# Mutating a minibinder against a Bdellovibrio DUF222 protein

A phenylalanine on a helix, among largely polar and charged neighbours, marks this site on a DUF222 domain-containing protein from Bdellovibrio. All structures and binding outcomes here are predictions, untested by experiment.

Target sequence: MKIQFLSNEELEQNLKSLVKQERELLSVILEHIQEVERRKLYLKMAYPSLFEYLTKNLGYSAGSAQRRIDAARLSKEIPELSAALETGALNLSQVSLVQKALRQNKKEAKISINTDEKRELLNHLAGKSFEESQVLVAQAFNMEVLTASKVQHQADASVRLELSFTRTQWEKLEQMRMLL

Starting 76-residue minibinder: SRLREAIYDILAELKAALMRVMPPGDVHDFFAELRRNTSPDSEAGRIVREILDEFMPELERRARREAEEDEDDDDD

In silico complex, binder last:
């Protein structure tokens, strides 16, 4: 069926179905990534890491690869995460926020977070915006409040810079500014 | 040059701010998109692209290193 001939209702229903299938494929991809990591298959394929296997062999961007590795590892520990990703209750970016905080916490040896506490945190992130998730994760790990107020040297000579941002990039910059 | 230093300082502050709120892989992807959208036809645009070419490999290495740290986590 050519897309231009679909009714509005058919178009919406088709897209809903496709999005559901895409989320289901993500779950299967994460399972395969878990197995690649377990076997260290990336080494047999001459890649020095799982990350490079994903970026260099499978063509993922750095962010896409990192998000999928983070989700694969966390879903191995917390199997319910796969269902949340399939429904869209959580997304890969929210999972990566949690993993980033866990890495920082482990490095700093501040708070021991068990599997049940990780699960509860993920449940609190369900349905939240990325900005709200950043705040909740920072609170859960007793992390410093981030301030990104740009300190301008007002008494100095002005410097003018012209840059172009996509709408998506600008929205990410605004998210950062609001947390500060 | 003064222009390059000014641009570098702005982009470095932006990188640091983004690194506080998102993983290095996502920061890398943000800068990759910025680079694609920056025209090489102006001196400022060329400078931006040059500085981003310095930042992006470091960010990718950080993302990879974080992946390796998590892998060492589960045995002991």
């Amino acid at each position: 069926m050519k897309i231009q001939f679909l009714s509005n209702e058919e178009l919406e229903q088709n897209l809903k179905s496709l999005v559901k299938q895409e989320r289901e494929l993500l779950s299967v991809i994460l399972e395969h990534i878990q197995e690649v990591e377990r076997r260290k298959l990336y080494l047999k394929m001459a890649y020095p890491s799982l990350f490079e296997y994903l970026t260099k062999n499978l063509g993922y961007s750095a962010g896409s690869a990192q998000r999928r590795i983070d989700a694969a590892r966390l879903s191995k520990e917390i199997p319910e995460l796969s269902a949340a990703l399939e429904t869209g209750a959580l997304n890969l970016s929210q999972v990566s926020l949690v993993q980033k905080a866990l890495r920082q916490n482990k490095k700093e040896a501040k708070i021991s977070i068990n599997t049940d506490e990780k699960r509860e945190l993920l449940n609190h992130l369900a349905g939240k915006s990325f900005e709200e998730s950043q705040v909740l994760v920072a609170q859960a790990f007793n992390m410093e409040v981030l301030t990104a107020s740009k300190v301008q040297h007002q008494a100095d000579a002005s410097v003018r810079l012209e840059l172009s941002f996509t709408r998506t990039q600008w929205e990410k910059l605004e998210q950062m500014r609001m947390l500060l | 040059s003064r222009l390059r230093e000014a641009i570098y300082d702005i982009l470095a502050e932006l990188k640091a701010a983004l690194m506080r709120v998102m993983p290095p892989g996502d920061v890398h992807d943000f800068f990759a998109e910025l680079r694609r959208n920056t025209s090489p036809d102006s001196e400022a645009g060329r400078i931006v692209r040059e500085i981003l070419d310095e930042f992006m490999p470091e960010l990718e290495r950080r993302a990879r290193r974080e992946a390796e740290e998590d892998e060492d986590d589960d045995d002991d």

Each trial mutates the parent sequence, meaning the best binder so far.

## Trial 1: p.Met19Val + p.Asp29Gln

Q: Binder Met19 hydrogen-bonds through its backbone to target Lys100, and binder Asp29 bonds to target Ser61 and the Ala62 and Gly63 backbone. Is p.Met19Val + p.Asp29Gln a predicted improvement or regression?

A: A large regression, with no reliable pose. Glutamine may fit that backbone less well than a short carboxylate, though valine could also be responsible.

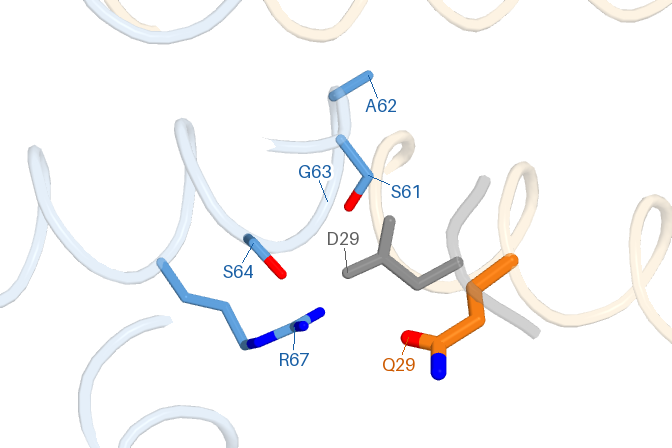
The p.Asp29Gln site near target Ser61, Ala62 and Gly63, with the old side chain gray, the new orange and target residues blue. Throughout, dashed lines are the polar contacts of just the one model drawn; the discussion ignores those that don't recur across predictions.

## Trial 2: p.His28Met

Q: His28, in the binder's second helix, rests against target Ala62. What happens to binding with p.His28Met?

A: Predicted binding falls sharply, and the binder's placement becomes uncertain. A flexible methionine may be a poor substitute for the flat, polar ring.

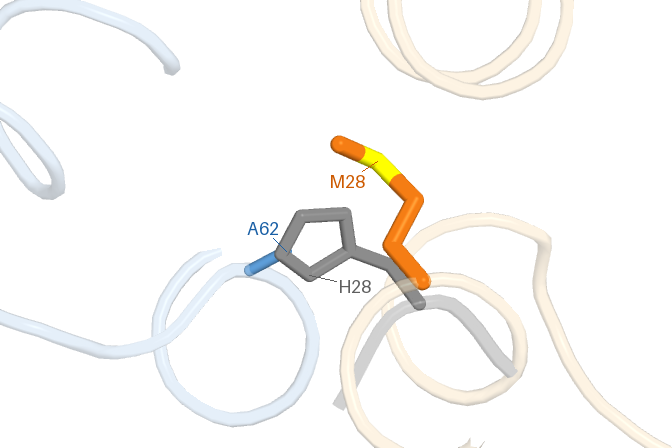
The p.His28Met site beside target Ala62.

## Trial 3: p.Phe30Val + p.Arg64Glu

Q: Binder Phe30 has no lasting target contact, while Arg64, in the third helix, lies against target Ser49, Phe51 and Glu52. Does p.Phe30Val + p.Arg64Glu compromise binding?

A: No, it strengthens predicted binding and becomes the parent sequence. The pose shifts, and Val30 still lacks a steady contact. Glu64 keeps the packing and hydrogen-bonds to Ser49, perhaps offsetting Glu52's like charge. Neither mutation can be credited alone.

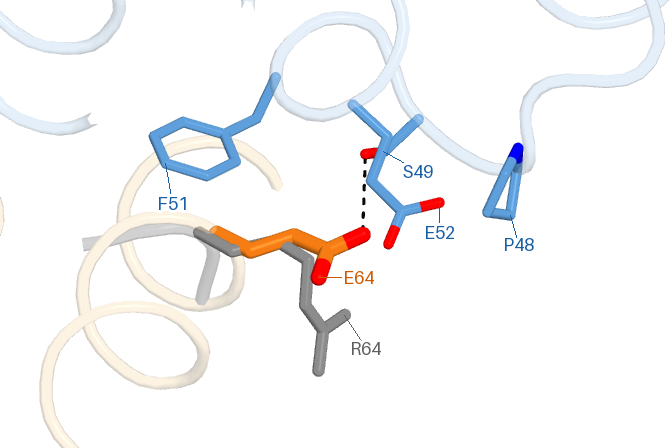
The p.Arg64Glu site with target Ser49, Phe51 and Glu52.

## Trial 4: p.Asp26Leu

Q: Asp26, in the binder's second helix, forms a salt bridge with target Arg67. Could p.Asp26Leu weaken the interaction?

A: Yes, it likely weakens it greatly, and no dependable pose emerges. Leucine cannot pair with arginine's charge, suggesting that this bridge anchors the helix.

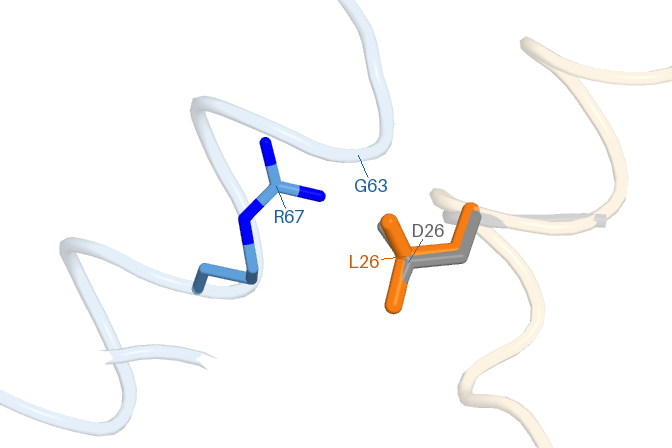
The p.Asp26Leu variant overlaid on the earlier pose, near target Gly63 and Arg67.

## Trial 5: p.Glu66Lys

Q: Binder Glu66 hydrogen-bonds to target Gln66 and forms a salt bridge with target Arg103. Does p.Glu66Lys improve on the parent sequence?

A: No, the prediction is far worse, without a settled pose. Charge reversal probably turns attraction to Arg103 into repulsion.

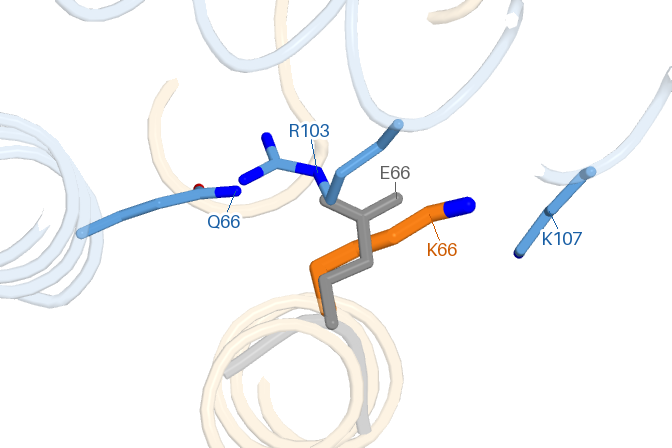
The p.Glu66Lys site with target Gln66, Arg103 and Lys107.

## Trial 6: p.Val21Leu + p.Asp26Glu

Q: Binder Val21 now sits against target Ala148, and binder Asp26 pairs with target Arg67. How does binding respond to p.Val21Leu + p.Asp26Glu?

A: It is expected to decrease. Glu26 keeps the salt bridge, but Leu21 only grazes target Leu97, Phe130, Gln134 and Ser149. Either longer side chain may fit less snugly.

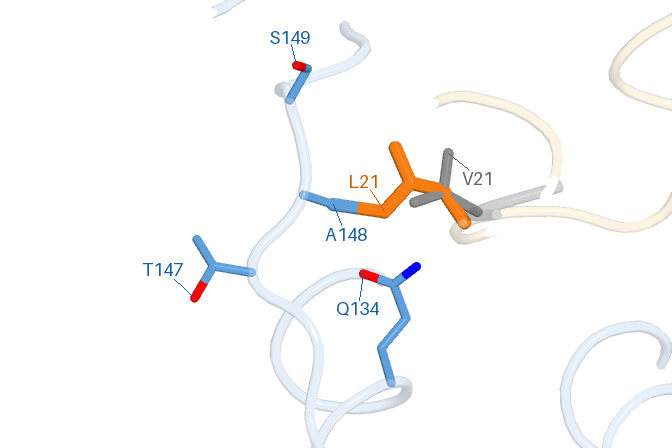
The p.Val21Leu site near target Gln134, Ala148 and Ser149.

## Trial 7: p.Asp26Thr + p.Ala63Asp

Q: Binder Asp26 pairs with target Arg67, and binder Ala63 touches target Phe51. Is binding compromised by p.Asp26Thr + p.Ala63Asp?

A: Yes, predicted binding drops steeply, with no trustworthy pose. Threonine removes the bridging charge, and aspartate puts a charge by an aromatic ring; either could be costly.

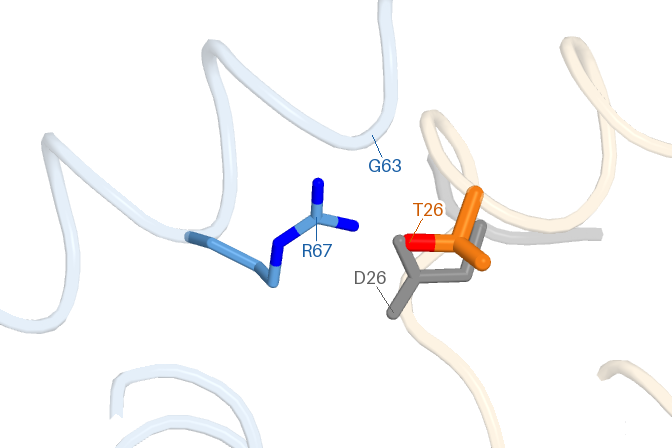
The p.Asp26Thr site overlaid on the earlier pose, near target Gly63 and Arg67.

## Trial 8: p.Ala63Gln + p.Glu64Leu

Q: Binder Ala63 and Glu64 both contact target Phe51, and Glu64 also bonds to target Ser49 and adjoins Glu52. Could p.Ala63Gln + p.Glu64Leu weaken the interaction?

A: Yes, severely in the prediction, leaving the pose unresolved. Leucine's side chain cannot hydrogen-bond, and glutamine may be too long or polar beside Phe51.

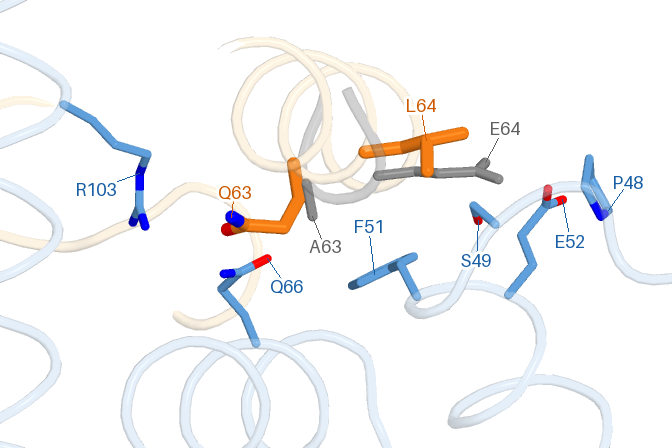
The p.Ala63Gln + p.Glu64Leu sites with target Ser49, Phe51 and Glu52.

## Trial 9: p.Pro23Asp + p.Glu33Ser

Q: Pro23, in a binder loop, brushes target Gln66, Ser96 and Lys100; binder Glu33 has no steady partner. Is p.Pro23Asp + p.Glu33Ser an improvement or a regression?

A: A predicted regression. Asp23 pairs with target Arg103 but approaches target Asp70, while Ser33 skims target Val159. Salt bridges to target Arg73 and Lys106 disappear. Repulsion or a looser loop may outweigh the new pairing.

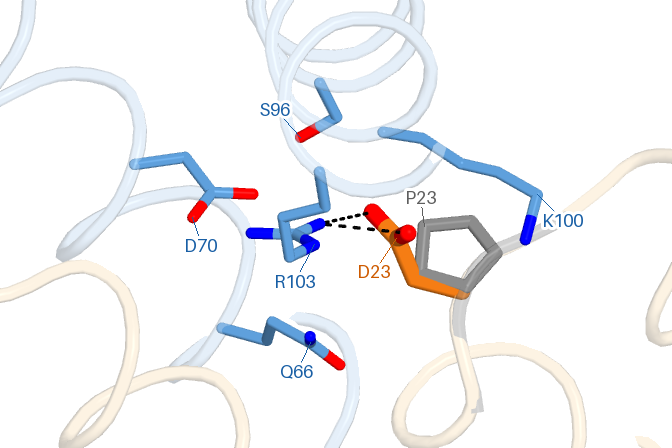
The p.Pro23Asp site with target Gln66, Asp70, Lys100 and Arg103.

## Trial 10: p.Asp26Leu + p.Glu71Asn

Q: Binder Asp26 pairs with target Arg67, and binder Glu71 hydrogen-bonds to target Tyr42 near Glu37. What does p.Asp26Leu + p.Glu71Asn do to binding?

A: Computed binding falls heavily, with no credible pose. Since p.Asp26Leu does this alone, little can be learned about Asn71.

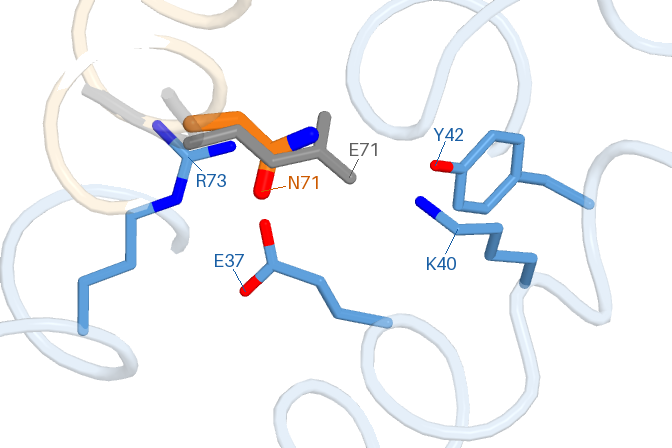
The p.Glu71Asn site near target Glu37, Lys40 and Tyr42.

## Trial 11: p.Glu33Trp + p.Asp70Gln

Q: Binder Glu33 lacks a steady contact, while binder Asp70 forms salt bridges with target Arg73 and Arg103, near the target's own Asp70. Does p.Glu33Trp + p.Asp70Gln compromise binding?

A: Yes, modelled binding is weaker. Trp33 finds no partner, and Gln70 merely leans on Arg73. Losing both bridges plausibly costs more than relieving the repulsion gains.

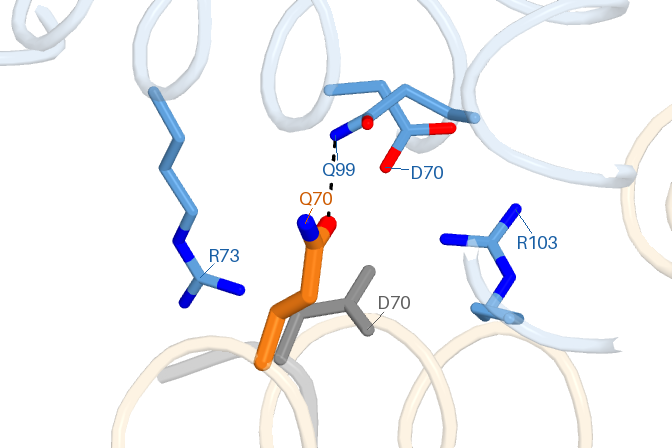
The p.Asp70Gln site with target Asp70, Arg73 and Arg103.

## Trial 12: p.Ala44Glu

Q: Ala44, in the binder's third helix, has no regular target contact. Could p.Ala44Glu weaken the interaction?

A: Unlikely; predicted binding stays similar, and the parent sequence stands. Glu44 also stays clear of the target, which presumably explains the tolerance.

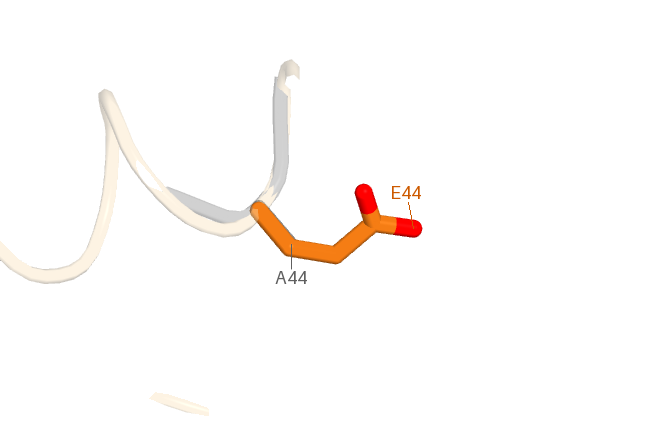
The p.Ala44Glu site, with the old binder overlaid on the new pose and no target residue close enough to draw.

## Trial 13: p.Ala63Val

Q: Binder Ala63 sits against target Phe51. How does p.Ala63Val compare with the parent sequence?

A: It is a predicted improvement and is carried forward. Val63 touches both Phe51 and target Gln66, although contacts with target Ile69 and Tyr42 lapse elsewhere. A slightly larger nonpolar side chain seems to fill this space better.

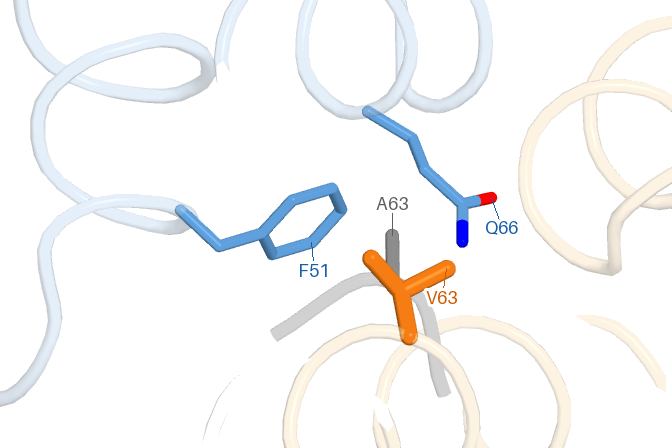
The p.Ala63Val site with target Phe51 and Gln66.

## Trial 14: p.Pro23Asp + p.Val63Ile

Q: Binder Pro23 now rests on target Lys100, and binder Val63 on target Phe51 and Gln66. What follows from p.Pro23Asp + p.Val63Ile?

A: Predicted binding decreases greatly. Ile63 keeps both partners, while Asp23 meets Gln66 and again nears target Asp70. Binder Pro24 and Glu66 lose their interactions with Gln66, though the first helix gains contacts. Repulsion, crowding or both may be responsible.

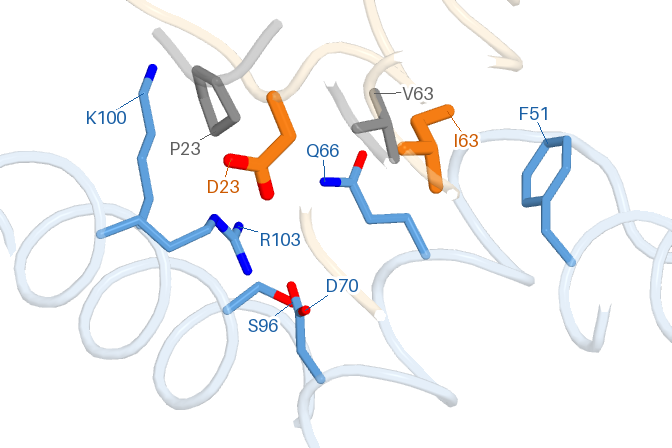
The p.Pro23Asp + p.Val63Ile sites with target Phe51, Gln66, Asp70 and Lys100.

## Trial 15: p.Ile7Arg + p.Glu71Arg

Q: Binder Ile7 has no stable contact, and binder Glu71 now pairs with target Lys40. Does p.Ile7Arg + p.Glu71Arg compromise binding?

A: No, predicted binding is about the same, and the parent sequence stays. The pose shifts, Arg7 grazes target Leu180, and Arg71 lies against target Arg73, with Lys40 also nearby. The contacts do not explain why these like charges are tolerated.

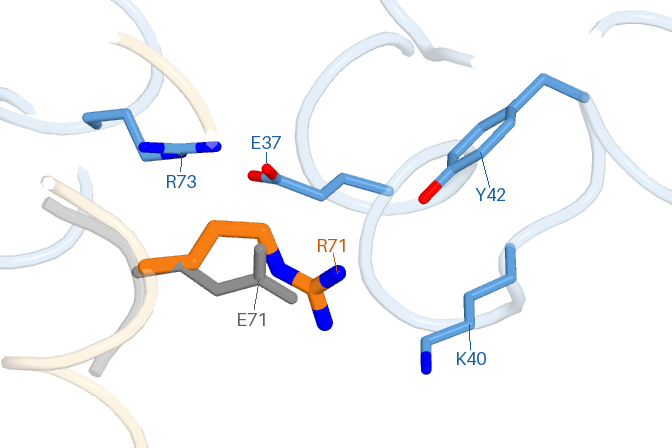
The p.Glu71Arg site with target Glu37, Lys40 and Arg73.

## Trial 16: p.Ala17Asn + p.Ala67Leu

Q: Binder Ala17 lacks a steady partner, and binder Ala67 hydrogen-bonds through its backbone to target Arg73. Could p.Ala17Asn + p.Ala67Leu weaken the interaction?

A: Unlikely; it is predicted to strengthen it, and both mutations are kept. Leu67 retains the bond and reaches target Phe51 and Ile69, while Asn17 lightly touches target Ser164 and Gln169. Binder Ile7 also meets target Met176. Better nonpolar packing is a plausible cause, though neither mutation is tested alone.

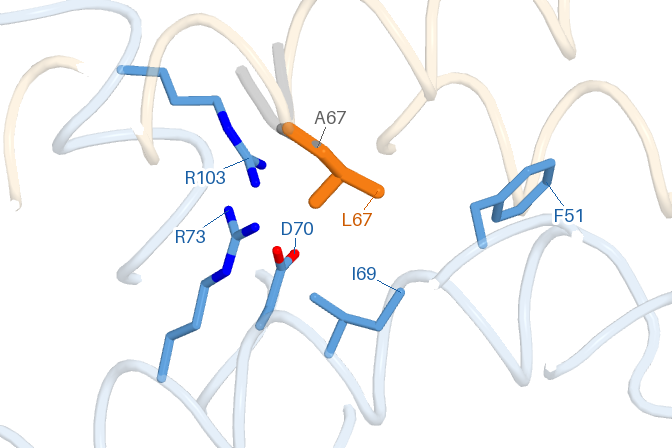
The p.Ala67Leu site with target Phe51, Ile69 and Arg73.

## What this target wants from a binder

The best design carries p.Ala17Asn + p.Phe30Val + p.Ala63Val + p.Arg64Glu + p.Ala67Leu. Its interface is confidently modelled, and its predicted binding far exceeds that of the starting design.

Final sequence: SRLREAIYDILAELKANLMRVMPPGDVHDVFAELRRNTSPDSEAGRIVREILDEFMPELERRVERELEEDEDDDDD

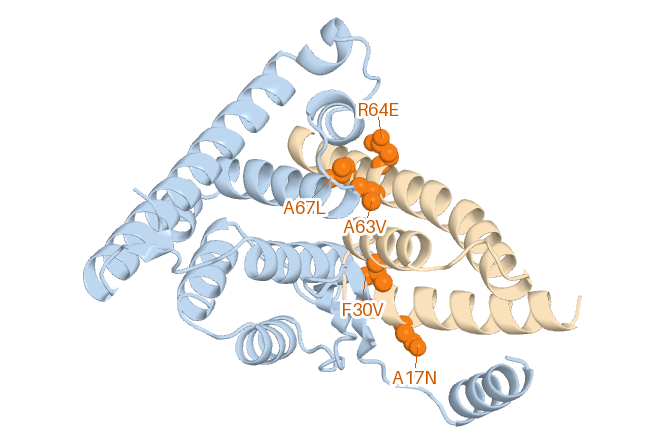
The final complex, with the target pale blue, the binder pale orange and side chains that differ from the start as orange spheres.

The predictions favor nonpolar side chains around target Phe51: valine at binder position 63 and, less certainly, leucine at 67. Alongside them, binder Glu64 hydrogen-bonds to target Ser49.

They also favor acids at binder positions 26, 66 and 70, facing target Arg67 and Arg103, and keeping binder His28 and Asp29 against target residues 61 to 63. In the final model, binder Ile7, Ile10 and Leu14 add nonpolar contacts with target Leu163, Leu173 and Met176, though their contribution is never isolated.

The clearest changes to avoid are leucine at binder position 26, methionine at 28 and lysine at 66. Aspartate at 23, and aspartate, glutamine or isoleucine at 63, also look unfavorable, but only on evidence from paired mutations.